A lysine on a strand marks the middle of this binding site, a positive charge with greasy helical surfaces nearby. It belongs to the target, a clostridial MntA family adenylyltransferase, the antitoxin of a type VII toxin-antitoxin system. The binder is an antibody Fv. All structures and outcomes here are computed predictions, plausible but untested by experiment.

Target sequence: YMMNNTEIIKVIHDIFTRDDIDACYIFGSFLTSRFTEQSDIDIAIVGNIELEDRLYIEGILEEKLNRSIDLVNIEELPKNIQLQIVSRNKKIIFKENENTDRYLYELDTWYKEDYPFWLKLQREMGYEVQ

Starting Fv: VH: QVQLVQSGAEVKKPGASVKVSCKASGYFFLINYIHWVRQAPGQGLEWMGYIKPFDGETKYNEKFKGKATMTSDTSASTAYMELSSLRSDDTAVYYCARIPPSYSGEKSYWGQGTTVTVSS VL: DIVMTQSPSTLSASVGDRVTITCKASQSIDDELAWYQQKPGKAPKLLISDASTLQSGVPSRFSGSGSGTEFTLTISSLQPDDFATYFCQQDYSDTRTFGQGTKLEIK

In silico complex, binder last:
């Protein structure tokens, strides 16, 4: 039996409905035409969860969803990747509180003040960027 | 505090075009879709489509393909909707809105509406 | 496309009445449904998300129920401020289709 996307979202929502998680994003192919029965599910969170707890949650999700799960704290990723994740607008959980306000304010500030310089550097190193 | 502020009312003749603006403030503009919704006089709400500010991708209600063109300017935190070849039945209030999926727990936010009147 | 059908189109009621508005979806949308209130000359206001979740600042006399294809909005004791037009809206897909609306009028 294979879960549909709504069932997948509900499982993830139930697992991440916790006091120590302020936001949960799904990124990658999920909710796109490229998402298949073999696709991984990539999850990024805003919250204070230790590595051991993240690995434990990954294991539970992999069992429930019968798929590979990659769970990360979003703030540990490079800023350009964080921007891509939040810009895809695949929020499963989003608490409008001090922590999410701070997080998005800092990312917006980076986009306005640092992103132009980051882009210039990527071009100078010969990388293609969006 | 989240706000969507739209451009003022427009009176146009048939065959003209109009471009409605929607300036966002109080949130990270890039990460949220902007939806456009039409309401003709005495009628219900009609979803027209959305734009993703991040990459400019749009999706249109089939009824409005060729009539509406949605764009955004991320540096100005502003979305635009242009209506072409106006007819009298394009007379309506046009709303921009941020309407997240309800499972996220986020609120929706709407512009004040822009009245477009098409008359000869 | 997901088609949302509301009934009734117009509802006449008195202050203190209990009123119920129904919305049907053309396919299962689980509980991905919102209810909006709109007063003349104003933008729609979100009342209920996810079929039954009451928005902050919305009076407790409003409630929503349903899942799958059939949903209801209930006002338990109608107040003068509640005379308005009500819309359901699906958010199951990335589109945002609305029902045709229900105008709640003073009897």
């Amino acid at each position: 039996y294979m879960m549909n996307n709504t069932e997948i979202i509900k499982v993830i929502h139930d697992i991440f409905t916790r006091d120590d998680i302020d936001a949960c994003y799904i990124f990658g192919s999920f909710l796109t035409s490229r998402f298949t029965e073999q696709s991984d599910i990539d999850i990024a969170i805003v919250g204070n969860i230790e590595l051991e707890d993240r690995l434990y949650i990954e294991g539970i999700l992999e069992e429930k969803l019968n798929r590979s799960i990659d769970l990360v704290n979003i703030e540990e990723l490079p800023k350009n990747i964080q921007l891509q994740i939040v810009s895809r607008n695949k929020k499963i959980i989003f608490k409008e509180n001090e922590n999410t306000d701070r997080y998005l304010y800092e990312l917006d500030t980076w986009y306005k003040e640092d992103y132009p310089f980051w882009l210039k550097l990527q071009r100078e190193m010969g990388y293609e960027v969006q | 505090q989240v706000q969507l502020v739209q451009s003022g009312a427009e009176v146009k003749k048939p065959g003209a075009s109009v471009k409605v603006s929607c300036k966002a403030s109080g949130y990270f503009f890039l990460i949220n879709y902007i939806h456009w919704v039409r309401q003709a006089p005495g009628q219900g709400l009609e979803w027209m489509g959305y734009i993703k500010p991040f990459d400019g991708e749009t999706k249109y209600n089939e009824k409005f393909k060729g009539k509406a063109t949605m764009t955004s300017d991320t540096s100005a935190s502003t979305a635009y909707m242009e209506l072409s070849s106006l007819r009298s039945d394009d007379t309506a209030v046009y709303y921009c809105a941020r309407i997240p999926p309800s499972y996220s727990g986020e609120k929706s936010y709407w512009g004040q509406g822009t009245t477009v009147t098409v008359s000869s | 496309d997901i088609v949302m059908t509301q009934s009734p189109s117009t509802l006449s009621a008195s202050v203190g009445d209990r009123v119920t508005i129904t919305c049907k979806a053309s396919q299962s949308i689980d509980d991905e449904l919102a209810w909006y209130q709109q007063k003349p000359g104003k933008a729609p206001k979100l009342l209920i998300s996810d079929a039954s979740t009451l928005q902050s600042g919305v009076p407790s006399r409003f409630s929503g129920s349903g899942s799958g294809t059939e949903f209801t909005l209930t006002i338990s004791s109608l107040q003068p401020d509640d005379f308005a037009t009500y819309f359901c809206q699906q958010d199951y897909s990335d589109t945002r289709t609305f029902g045709q609306g229900t105008k709640l009028e003073i009897k």

Numbering is sequential along each chain, and binder residues are labelled heavy or light. At the start, the lysine, target K91, forms a salt bridge with heavy E106 and a hydrogen bond with heavy N32. Heavy F28, L30, I31 and F54 cover a helical patch around target L83, while heavy Y103 lies against target I9 and I92. This design is the first baseline, and a mutant replaces the baseline only by improving on it.

## Mutant 1: CDR-H1 and heavy 106

Heavy L30T/I31A/N32Q/E106D is predicted to be very harmful. In the baseline, heavy L30 rests on target Y111, heavy I31 meets target V86, S87 and L104, and heavy N32 and E106 both hold target K91.

The mutant cannot be placed reliably on the target, so its contacts are unknown. Two swaps remove hydrophobic surface, and two change the reach of the lysine's partners. Either change could matter, and their effects cannot be separated.

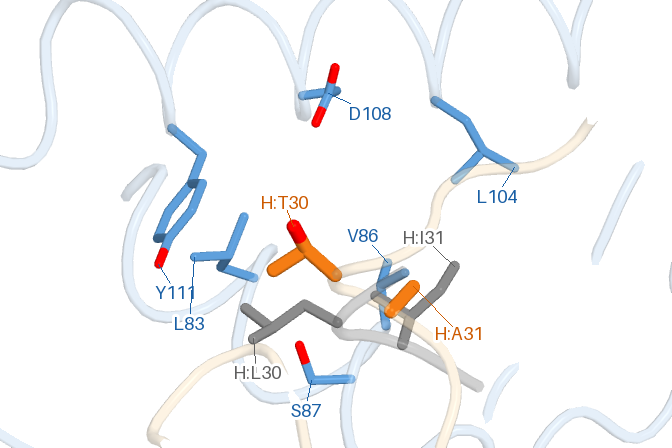
Heavy I31A and L30T near target V86, S87, L104 and Y111, with old side chains in gray, new ones in orange and target residues in blue. In every panel, a dashed line is a polar contact in that particular model; only those that persist from model to model count as bonds in the text.

## Mutant 2: heavy 54

The single swap heavy F54W brings a large predicted loss. The original CDR-H2 phenylalanine sits against target L83 and S87, whereas tryptophan leaves no dependable binding arrangement. Both are aromatic, so the likely problem is shape: the larger double ring may not fit where the phenyl ring does.

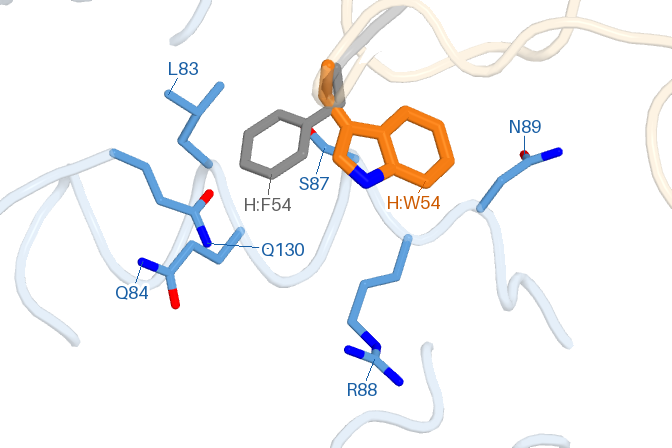
Heavy F54W, laid onto the earlier design's pose, beside target L83, S87 and R88.

## Mutant 3: heavy 28, 30 and 54, light 92

Heavy F28K/L30M/F54L with light Y92H is predicted to be strongly harmful. Baseline heavy F28 nestles among target L83, L107, D108 and Y111, flanked by heavy L30 and F54. Light Y92 only grazes target T6.

No trustworthy complex emerges for the mutant. Removing both phenyl rings and bringing a charge to a largely hydrophobic patch is a plausible cause, though no swap is tested alone.

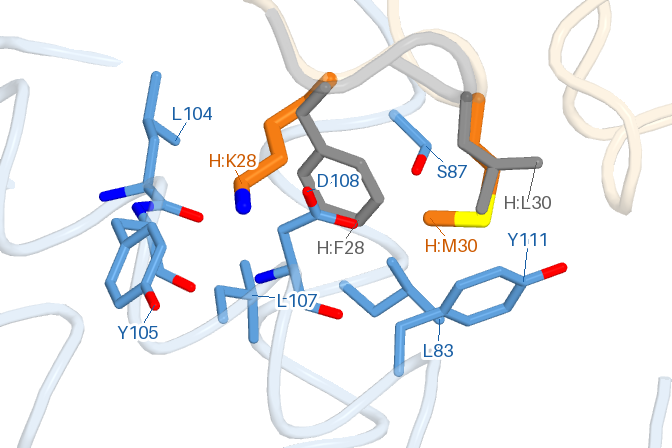
Heavy F28K and L30M, overlaid on the earlier design's pose, with target L83, L107, D108 and Y111.

## Mutant 4: heavy 103 and 104

Heavy Y103T/S104I is predicted to be harmless, but offers no gain and is not kept. Threonine gives up the tyrosine's contacts with target I9 and I92. Isoleucine loses the serine's backbone hydrogen bond to target F94, yet lies along target K91, I92 and F94.

Some packing also disappears at heavy I31, Y33 and E106. The isoleucine's broader contact with the strand may offset these losses, so an unchanged outcome can hide a real rearrangement.

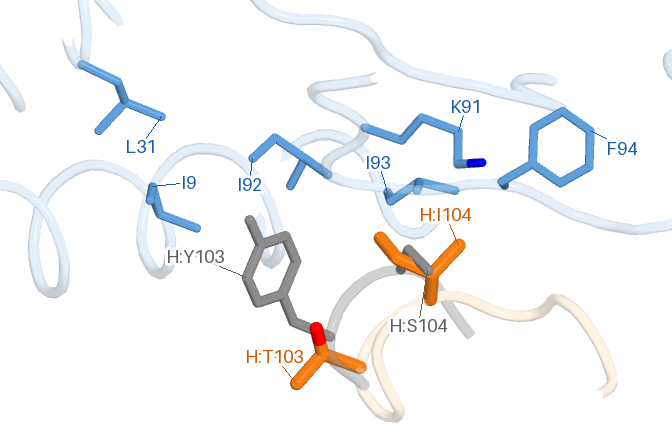
Heavy S104I and Y103T with target I9, K91, I92 and F94.

## Mutant 5: heavy 33

A large predicted loss follows from heavy Y33K. The tyrosine leans on target N89, and with lysine in its place the Fv finds no well-defined position. Target N89 lies between R88 and K90, so the new positive charge may be repelled. Losing the ring could also unsettle the neighbouring binder loops.

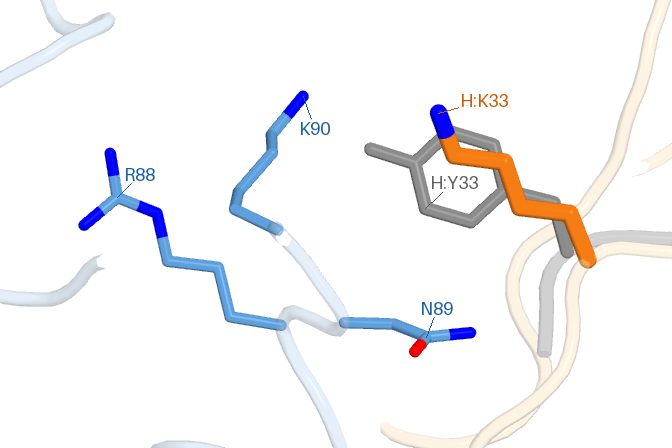
Heavy Y33K beside target R88, N89 and K90.

## Mutant 6: heavy 31

Heavy I31V is predicted to be helpful and enters the baseline. Valine keeps the isoleucine's contacts with target V86 and L104 and drops the one with target S87.

A lost contact does not by itself explain a gain. Valine is still branched and hydrophobic but one carbon smaller, which may let the loop settle more comfortably against the helices.

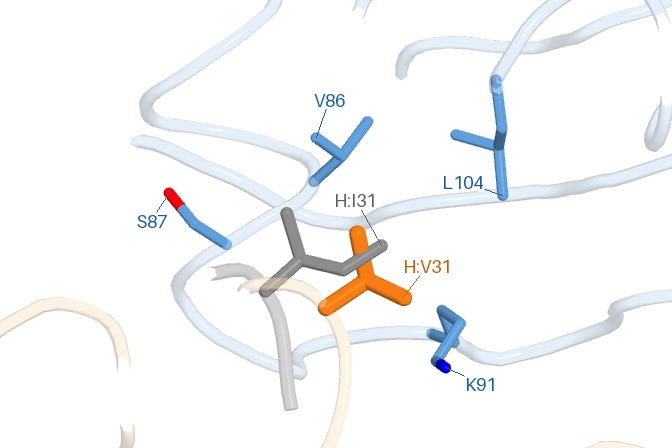
Heavy I31V among target V86, S87, K91 and L104.

## Mutant 7: heavy 109

With heavy Y109N, the result is a predicted loss. The tyrosine makes a hydrogen bond to target E96, while asparagine has no lasting contact with the target. The backbone hydrogen bond between heavy K107 and target E96 goes too. Asparagine can form hydrogen bonds, but it is probably too short to span this gap.

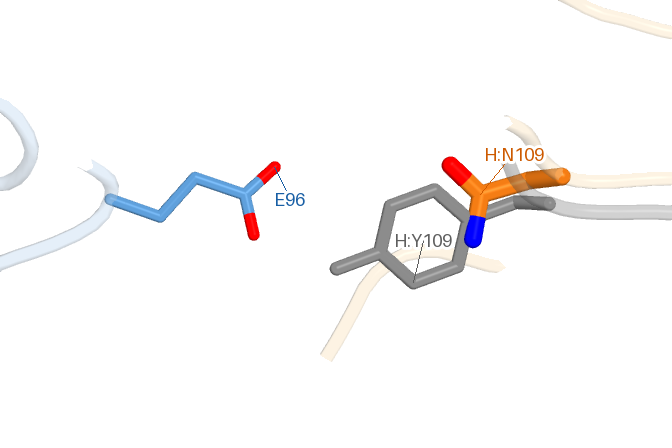
Heavy Y109N and target E96.

## Mutant 8: heavy 32

Heavy N32H is predicted to be harmful. In the current baseline, the asparagine only brushes target N89 and K91. Histidine makes equally faint contact with target K91 and L104, and heavy V31 picks up target S87.

These contacts do not explain the loss. One possibility is that a polar ring is a poor neighbour for the target's leucine.

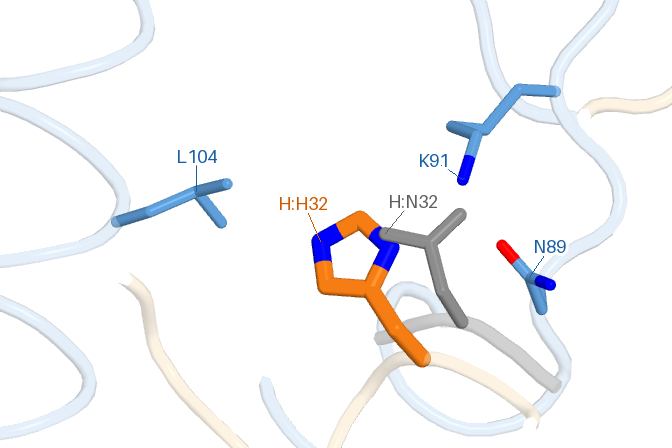
Heavy N32H near target N89, K91 and L104.

## Mutant 9: CDR-H1 and CDR-H3

For heavy F28L/L30V/Y103R/E106T, the predicted loss is large. The first two swaps shrink the side chains covering target Y111 and its surroundings. The third replaces a ring on target I9 and I92 with a positive charge, and the fourth removes the acid paired with target K91.

The mutant has no credible bound structure to inspect. Thinner packing and a more positive loop facing a lysine-rich surface are both reasonable suspects.

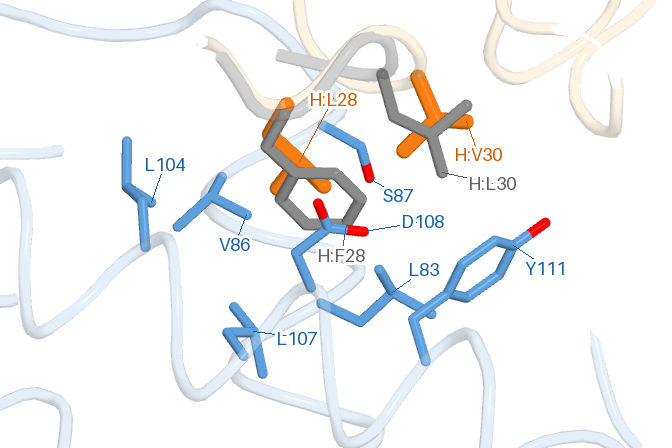
Heavy F28L and L30V, placed on the earlier design's pose, with target L83, L107, D108 and Y111.

## Mutant 10: heavy 101 and light 32

Pairing heavy P101S with light E32Y yields a predicted gain, and both are carried forward. Where light E32 only skimmed target T6, the tyrosine lies against target T6 and K10. Heavy S101 comes just within reach of target K90 and K91, whereas the proline had no regular partner.

Elsewhere, heavy F54 gains target R88, heavy T74 gains target Y111, and heavy Y33 leaves target N89. Heavy Y103 shifts from target I9 and I92 to K10. The gain may come from the new ring, a more flexible CDR-H3, or both.

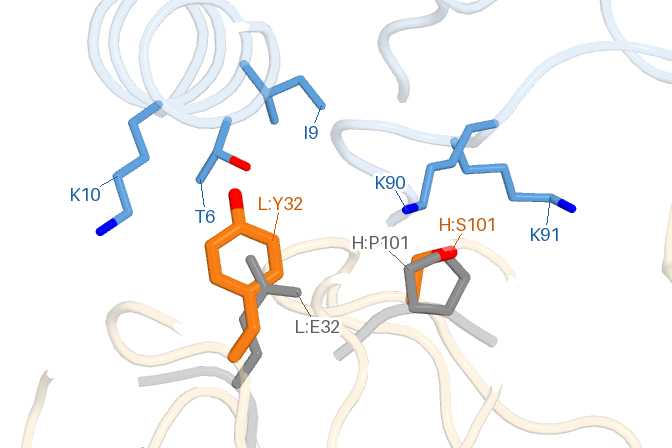
Light E32Y and heavy P101S with target T6, K10, K90 and K91.

## Mutant 11: heavy 28 and 104

Heavy F28Y/S104A is predicted to be harmful. Alanine preserves the serine's contact with target K91 and its hydrogen bond to target F94, which uses only backbone atoms. The new tyrosine, however, loses the phenylalanine's whole seat on target L83, L107, D108 and Y111.

Heavy Y27 now reaches target D101 and L104, while the recent additions at heavy F54 and T74 vanish. This suggests that the extra hydroxyl displaces CDR-H1, although that swap is not isolated.

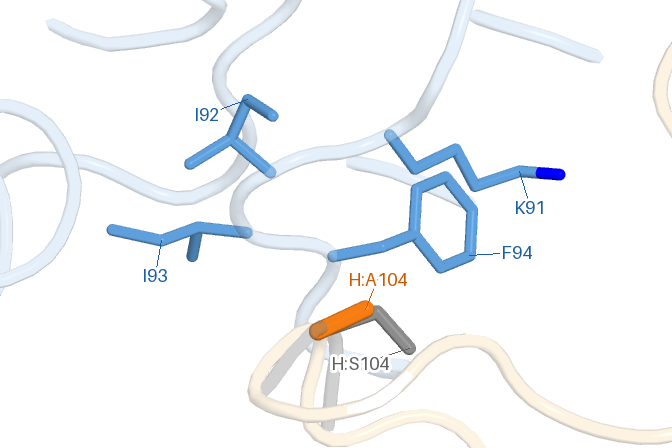
Heavy S104A alongside target K91, I92, I93 and F94.

## Mutant 12: heavy 32, 52 and 102, light 30

Heavy N32F/K52L/S102P with light D30Y is predicted to be helpful, and all four swaps join the baseline. Heavy F32 settles against target F94 and L104, where asparagine had only a glancing contact with target K91. Light Y30 trades the aspartate's salt bridge with target K10 for a hydrogen bond to target N4 and contact with T6. Heavy L52 and P102 meet the target only lightly.

Heavy V31 gains target S87 but loses L104 and a backbone hydrogen bond to K91. Heavy Y103 regains target I9, and heavy T74 leaves target Y111. The new rings offer the most visible explanation, and a nonpolar one may suit heavy position 32 better than histidine does, but the credit belongs to the set.

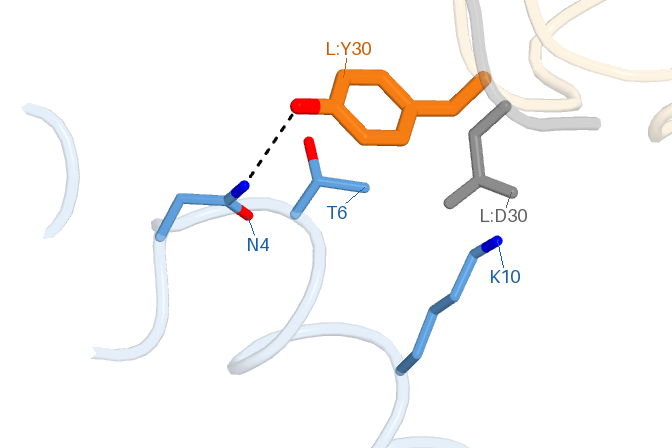
Light D30Y near target N4, T6 and K10.

## Mutant 13: heavy 32 and 103

The predicted effect of heavy F32M/Y103F is neutral, so the baseline stands. Methionine keeps target F94 but lets go of L104. Heavy F103 loses target I9 while retaining K10, H13 and the backbone hydrogen bond to H13.

Heavy S104 adds contact with target I93, and light Y30 loses its bond to target N4. In this pairing, neither the ring at heavy 32 nor the hydroxyl at heavy 103 appears essential.

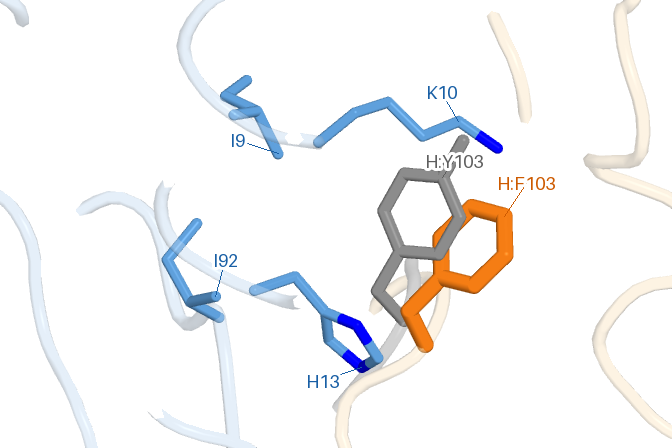
Heavy Y103F among target I9, K10, H13 and I92.

## Mutant 14: heavy 105 and 109

Heavy G105M/Y109H produces a predicted loss. The glycine scarcely meets target F94, while methionine reaches target T17 and K95. Histidine keeps the tyrosine's hydrogen bond and packing with target E96, which also gains a salt bridge from heavy R98.

Against that, heavy D55 loses its salt bridge with target R88, and heavy Y103 slips off target I9. Replacing glycine may strain the loop or tilt the Fv, but the contacts leave the cause open.

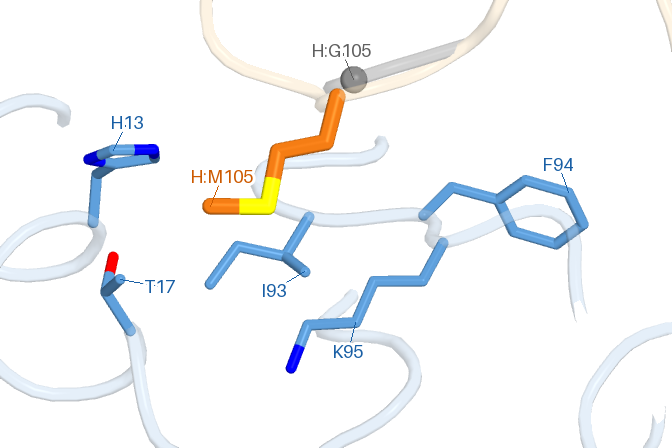
Heavy G105M with target T17, F94 and K95.

## What the target wants

The best design is mutant 12, a large predicted gain over the start. It carries heavy I31V/N32F/K52L/P101S/S102P and light D30Y/E32Y.

Final Fv: VH: QVQLVQSGAEVKKPGASVKVSCKASGYFFLVFYIHWVRQAPGQGLEWMGYILPFDGETKYNEKFKGKATMTSDTSASTAYMELSSLRSDDTAVYYCARIPSPYSGEKSYWGQGTTVTVSS VL: DIVMTQSPSTLSASVGDRVTITCKASQSIYDYLAWYQQKPGKAPKLLISDASTLQSGVPSRFSGSGSGTEFTLTISSLQPDDFATYFCQQDYSDTRTFGQGTKLEIK

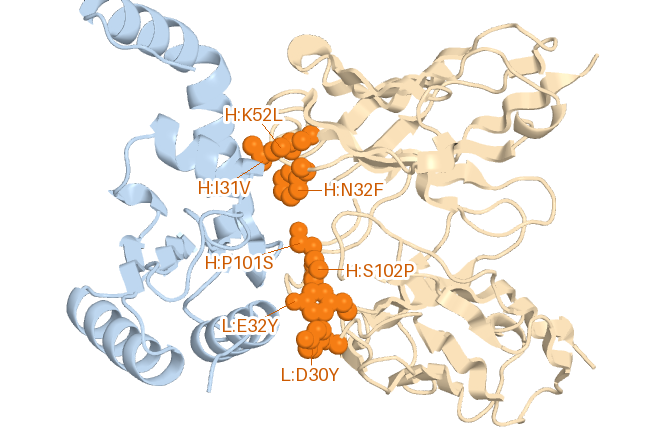
The whole final complex, with the target in pale blue, the binder in pale orange and side chains that differ from the start as orange spheres.

The predictions favor closely fitted hydrophobic side chains on the helical patch: phenylalanine at heavy 28 and 54 around target L83, and valine at heavy 31 on target V86. Leucine remains at heavy 30, though it is never varied alone. Heavy 32 appears to suit a nonpolar group, phenylalanine or methionine, against target F94. Tyrosines at light 30 and 32, each introduced with other swaps, extend the interface around target T6.

The favored design also answers the target's charges. Heavy E106 pairs with target K91, heavy D55 and E57 with target R88, and light D31 with target K10. Heavy 109 seems to need a hydrogen-bonding side chain long enough to reach target E96. Heavy 103 and 104 are more forgiving.

The predictions argue against tryptophan at heavy 54, lysine at heavy 33, histidine at heavy 32 and asparagine at heavy 109. Less directly, because the evidence comes from combined swaps, they favor leaving heavy F28, G105 and E106 as they are.